Side-chain variants of a minibinder against a bacterial thioredoxin-dependent peroxiredoxin

The target is a bacterial thioredoxin-dependent peroxiredoxin.

Target sequence: MNLQTALNNFQAEFKEKVPAEAAATMERAANELLQEFEARNLIKIGDIAPDFTLADAVGNKISLKERLTKGAVILTFYRGGWCPYCNLELRAYQQLLPEIERLGASLIAVSPQTPDASLSTAEKNDLEFDVLSDVDLTAARTYGLVFELSQELKALYQQWGIDLPKNNGNNEWKLPVPGTFVIDQNGRIAASYINTDYTKRLEPKEAIAALQKLSHAAAV

Starting binder sequence: LKFDFIDATLEEGLEQLVKLERLLASGEMSKGAVRAHAFLLFYFHFIQEDDEKRQRVDAIFDGTK

All structures and outcomes described here come from computed predictions of the interface, and none from measurement.

1. Phe39Trp, in the binder's second helix, gives weaker predicted binding than the starting design. Phe39 lies against the target's Phe14, Lys17, Val18, Pro19 and Trp160, a largely nonpolar patch where a helix gives way to a loop. The variant cannot be placed on the target with confidence, so its contacts are unknown, but the larger indole may fit poorly in the space the phenyl ring occupies. Phe39 is kept.

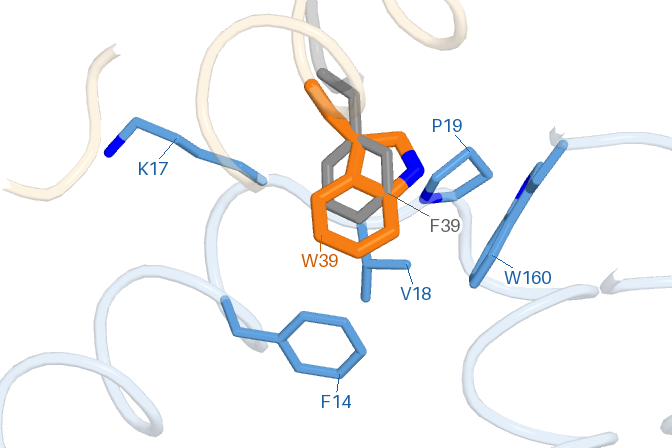
Phe39Trp, with the old side chain in gray, the new one in orange, and target residues Phe14, Lys17, Val18, Pro19 and Trp160 in blue. Each close-up shows one of several predicted models, with close polar atoms joined by dashes; a bond that most other predictions lack is treated as absent in the text.

2. Ile6Met, in a loop near the binder's N-terminus, is expected to help. Isoleucine touches the target's Trp82 and Ile162, and methionine keeps both while extending to Asp163. Its longer, flexible side chain may adapt well to these target loops. Although binder Tyr43 loses contact with target Phe10, the variant becomes the best design so far.

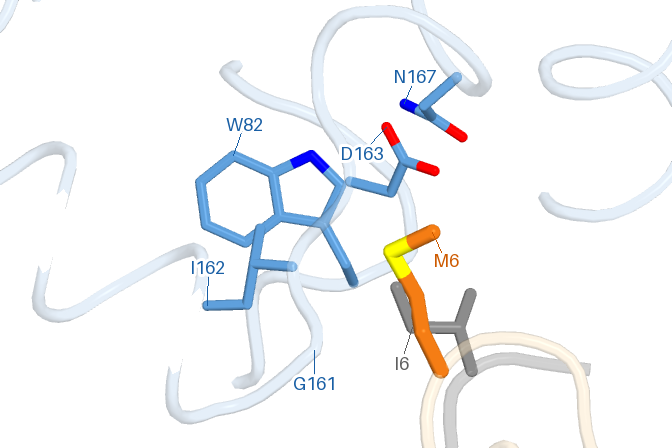
Ile6Met beside target residues Trp82, Gly161, Ile162, Asp163 and Asn167.

3. Phe42Pro, in the second helix, is predicted to be severely damaging. Phe42 rests along a target helix, against Phe10, Glu13, Phe14 and Lys17, whereas the proline variant has no reliable modelled position. Proline removes the aromatic surface and lacks the amide hydrogen needed for helical hydrogen bonding, so both packing and helix geometry probably suffer. The mutation is not carried forward.

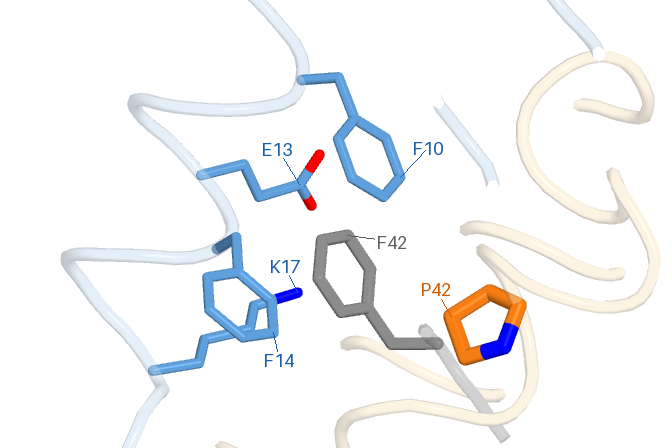
Phe42Pro with target residues Phe10, Glu13, Phe14 and Lys17.

4. With Phe39Arg, predicted binding is far weaker than for the best design so far. The modelled complex is too uncertain to assign contacts to the arginine. A plausible explanation is that a flexible, charged side chain is a poor substitute for a ring among the target's Phe14, Val18, Pro19 and Trp160, particularly beside the positive charge of Lys17. Phenylalanine stays.

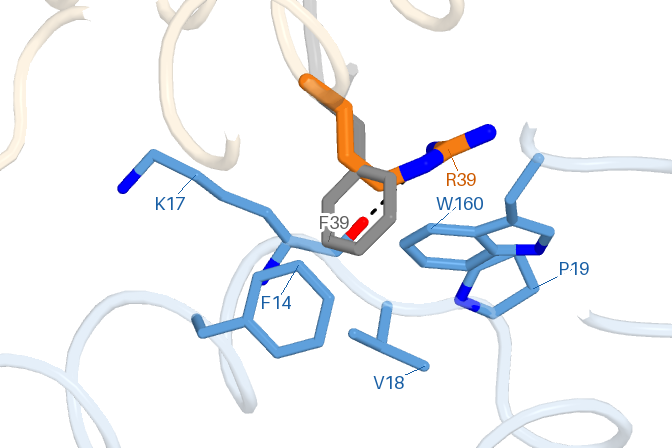
Phe39Arg among target residues Phe14, Lys17, Val18, Pro19 and Trp160.

5. Phe39Trp, now made in the design carrying Met6, is expected to hurt greatly. Tryptophan still meets the target's Phe14 and Lys17, but gives up Val18, Pro19 and Trp160. Binder Tyr43 regains target Phe10, which does not offset the loss. The bigger ring thus reaches less of the patch, suggesting that shape matters here as well as aromatic character. The best design so far is unchanged.

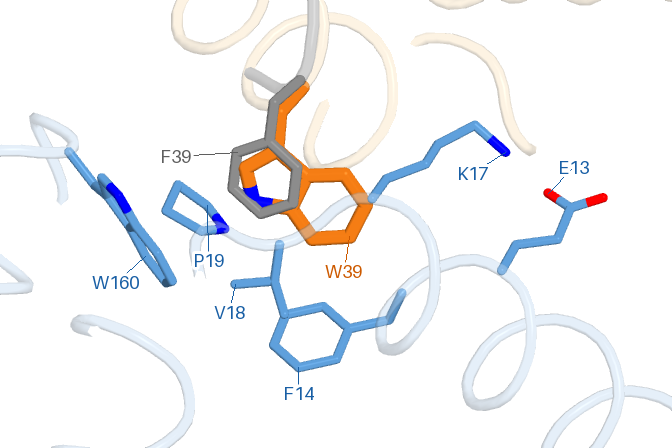
Phe39Trp with target residues Glu13, Phe14, Lys17, Val18, Pro19 and Trp160.

6. Phe42Tyr weakens predicted binding. Tyrosine remains against the target's Phe10 and forms a hydrogen bond to Glu13, but loses the packing that phenylalanine has with Phe14 and Lys17. Elsewhere, binder Phe44 gains a backbone hydrogen bond to target Lys124, and the salt bridge between binder Asp58 and target Lys17 disappears. Accommodating the hydroxyl may displace the ring, at a cost that the new hydrogen bonds do not repay. Phe42 is retained.

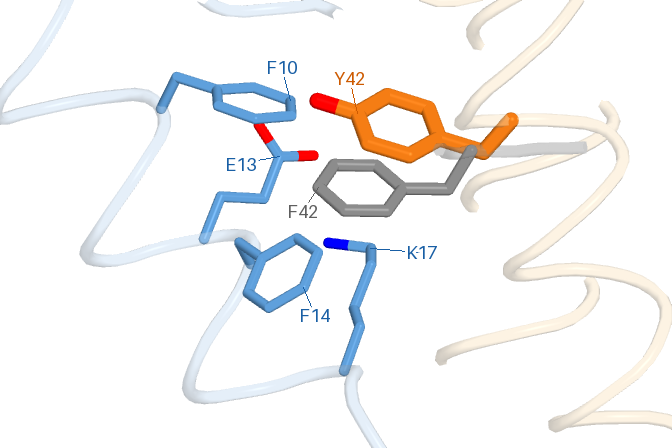
Phe42Tyr alongside target residues Phe10, Glu13, Phe14 and Lys17.

7. Phe46Trp, one turn further along the second helix, is predicted to be advantageous. Phe46 has no persistent contact with the target, whereas tryptophan reaches the target's Phe10 and Glu13. The indole appears to span a gap that the smaller ring leaves open, and this seems to outweigh the loss of the salt bridge from binder Arg54 to target Glu13. The same substitution therefore has opposite predicted effects at positions 39 and 46. Trp46 joins Met6 in the best design so far.

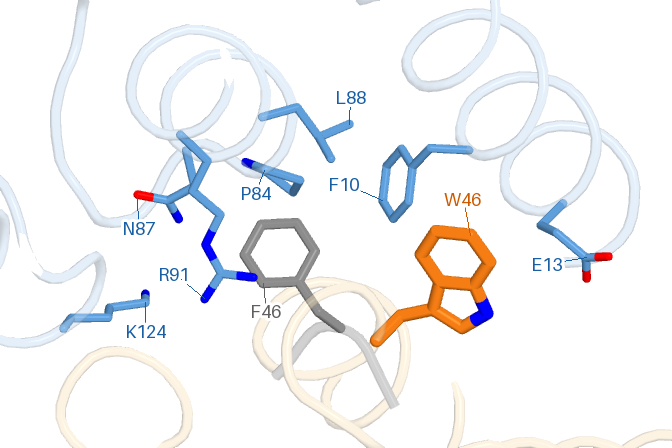
Phe46Trp with target residues Phe10, Glu13, Pro84, Asn87, Leu88, Arg91 and Lys124.

8. Predicted binding is weaker with Trp46Leu. Leucine contacts the target's Arg91 in place of Phe10 and Glu13, and binder Met6 loses target Asp163. Although still hydrophobic, leucine probably lacks the reach and flat face that let the indole lie against the target helix. The design keeps Trp46.

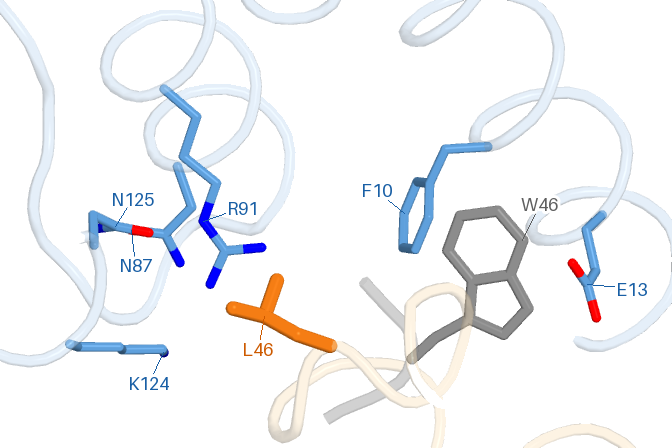
Trp46Leu with target residues Phe10, Glu13, Asn87, Arg91, Lys124 and Asn125.

9. Ile47Gly, near the end of the second helix, is expected to hurt. In the best design so far, Ile47 nestles against the target's Phe10, Asn87 and Leu88, and its backbone forms a hydrogen bond to Arg91. Glycine only grazes Arg91. Meanwhile binder Tyr43 gains target Phe10, and binder Met6 loses target Asp163. Removing the side chain probably leaves a gap at the interface, and glycine may also loosen the helix. Ile47 remains.

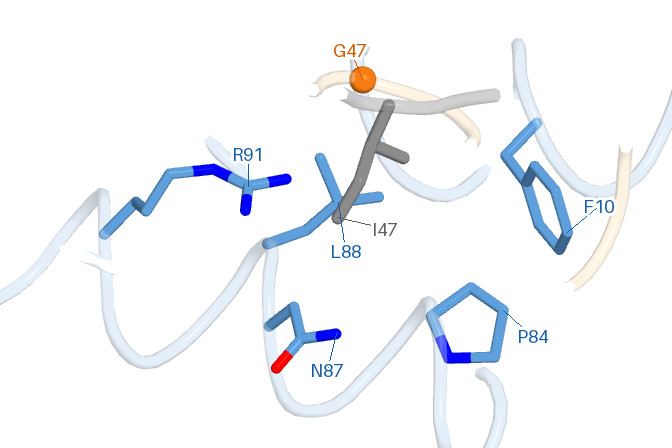
Ile47Gly beside target residues Phe10, Pro84, Asn87, Leu88 and Arg91.

10. Met6Ile, which restores the starting residue in the presence of Trp46, is predicted to be tolerated, with little change either way. Isoleucine loses the target's Trp82, keeps Ile162 and Asp163, and adds Asn167. The backbones of binder Ile6 and Phe5 both form hydrogen bonds to the backbone of target Gly161, against which Phe5 also rests, and binder Asp7 meets target Lys166. The loop seems to have an alternative arrangement of similar value, so methionine's earlier advantage may depend on context. Met6 is kept.

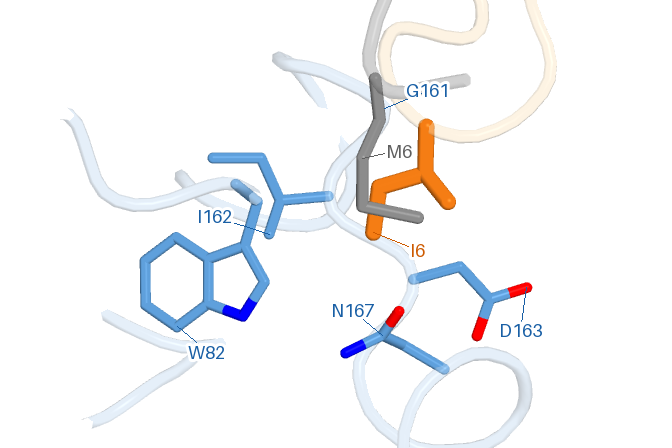
Met6Ile with target residues Trp82, Gly161, Ile162, Asp163 and Asn167.

11. Trp46Ile makes predicted binding far weaker. The packing against target Phe10 and Glu13 is lost, and isoleucine finds no lasting partner. Binder Tyr43 newly touches target Trp160, which hints that the binder sits differently. A short, β-branched side chain may suit both the gap and the helix poorly, although the contacts alone do not explain the size of the penalty. The variant is set aside.

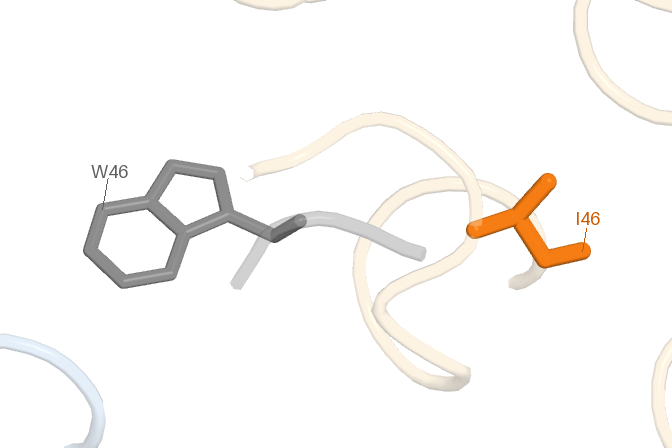
Trp46Ile, with the old binder laid onto the new pose and no target residue close enough to be drawn.

12. Met6Ala is predicted to be damaging. Where methionine lies against the target's Trp82, Ile162 and Asp163, alanine makes only marginal contact with Gly161. Together with the isoleucine variants, this suggests that the position needs a nonpolar side chain large enough to reach the target loops, with some latitude in shape. Methionine stays in place.

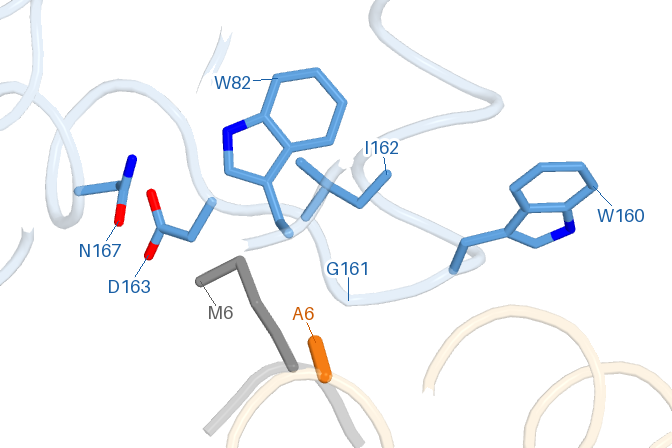
Met6Ala near target residues Trp82, Trp160, Gly161, Ile162, Asp163 and Asn167.

13. With Glu49Met, in the loop after the binder's second helix, predicted binding is far stronger. Neither side chain makes a consistent contact with the target, so the contacts do not explain the result. Removing a negative charge next to the binder's Asp50, Asp51 and Glu52 might ease local repulsion or alter the loop's conformation, but this is conjecture. Met49 is carried forward with Met6 and Trp46.

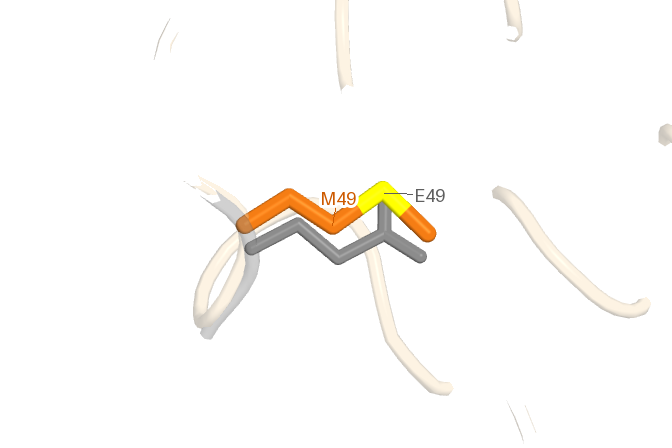
Glu49Met, with no target residue near enough to be drawn.

14. Phe39Pro is expected to hurt severely. Proline retains only the target's Lys17, losing Phe14, Val18, Pro19 and Trp160, while binder Tyr43 exchanges target Ile162 for Phe10. Most of the nonpolar patch loses its contact with this position, and proline may distort the second helix as well. Phe39 is again retained.

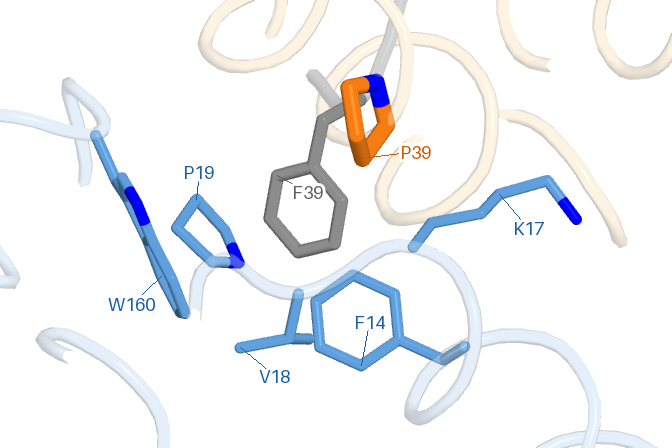
Phe39Pro with target residues Phe14, Lys17, Val18, Pro19 and Trp160.

15. Trp46Tyr leaves predicted binding about the same. Tyrosine keeps the contact with target Phe10 but not the one with Glu13. Phenylalanine, leucine and isoleucine all miss Phe10 from this position and all fare worse than tryptophan, so reaching that ring seems to be what matters most. With no gain predicted, Trp46 stays.

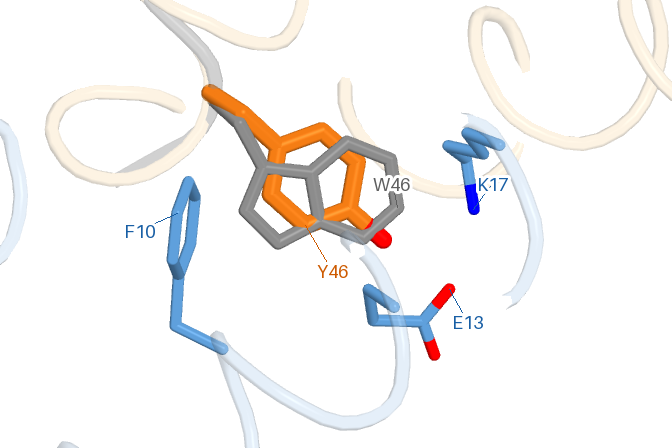
Trp46Tyr beside target residues Phe10, Glu13 and Lys17.

The best design of the series is variant 13, which carries Ile6Met, Phe46Trp and Glu49Met. Its predicted binding is far stronger than that of the starting design, and its interface is modelled with confidence.

Final binder sequence: LKFDFMDATLEEGLEQLVKLERLLASGEMSKGAVRAHAFLLFYFHWIQMDDEKRQRVDAIFDGTK

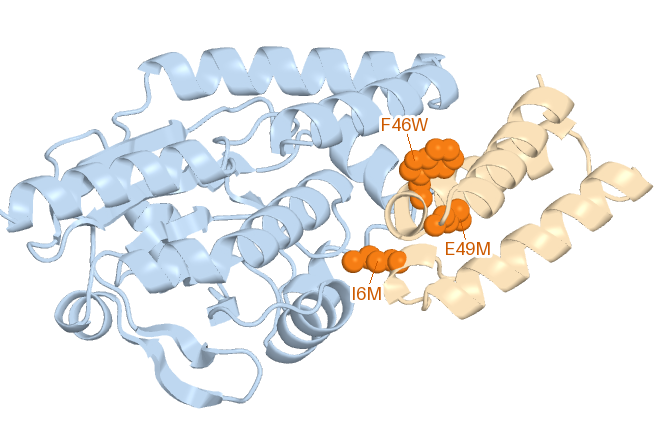
The whole final complex, with the target in pale blue, the binder in pale orange, and the side chains that differ from the start as orange spheres.

Against this target, the predictions favor a binder helix with a closely fitted aromatic and aliphatic face. Phenylalanine is preferred at position 39, against the target's Phe14, Lys17, Val18, Pro19 and Trp160, and at position 42, along the target helix from Phe10 to Lys17. Position 46 does best with tryptophan or tyrosine, which reach target Phe10, and Ile47 supplies nonpolar bulk against the target's Phe10, Pro84, Asn87, Leu88 and Arg91. Outside the helix, a sizeable nonpolar residue is favored at position 6 beside target Ile162, either methionine or, with Trp46 present, isoleucine. Methionine is strongly preferred to glutamate at position 49, for reasons that remain unclear. The binder's Leu40, Tyr43, Phe44, Gln48 and Phe61 add further packing, and its Asp7 and Asp58 form salt bridges to target Lys166 and Lys17 respectively, but no variant tests these positions.

The predictions disfavor proline at positions 39 and 42, arginine or the larger tryptophan ring at 39, an added hydroxyl at 42, leucine or isoleucine at 46, and truncation of the side chains at 6 and 47. Among the aromatic positions tested, extra bulk is expected to help where the ring falls short of the target, and to hurt where it already fits closely.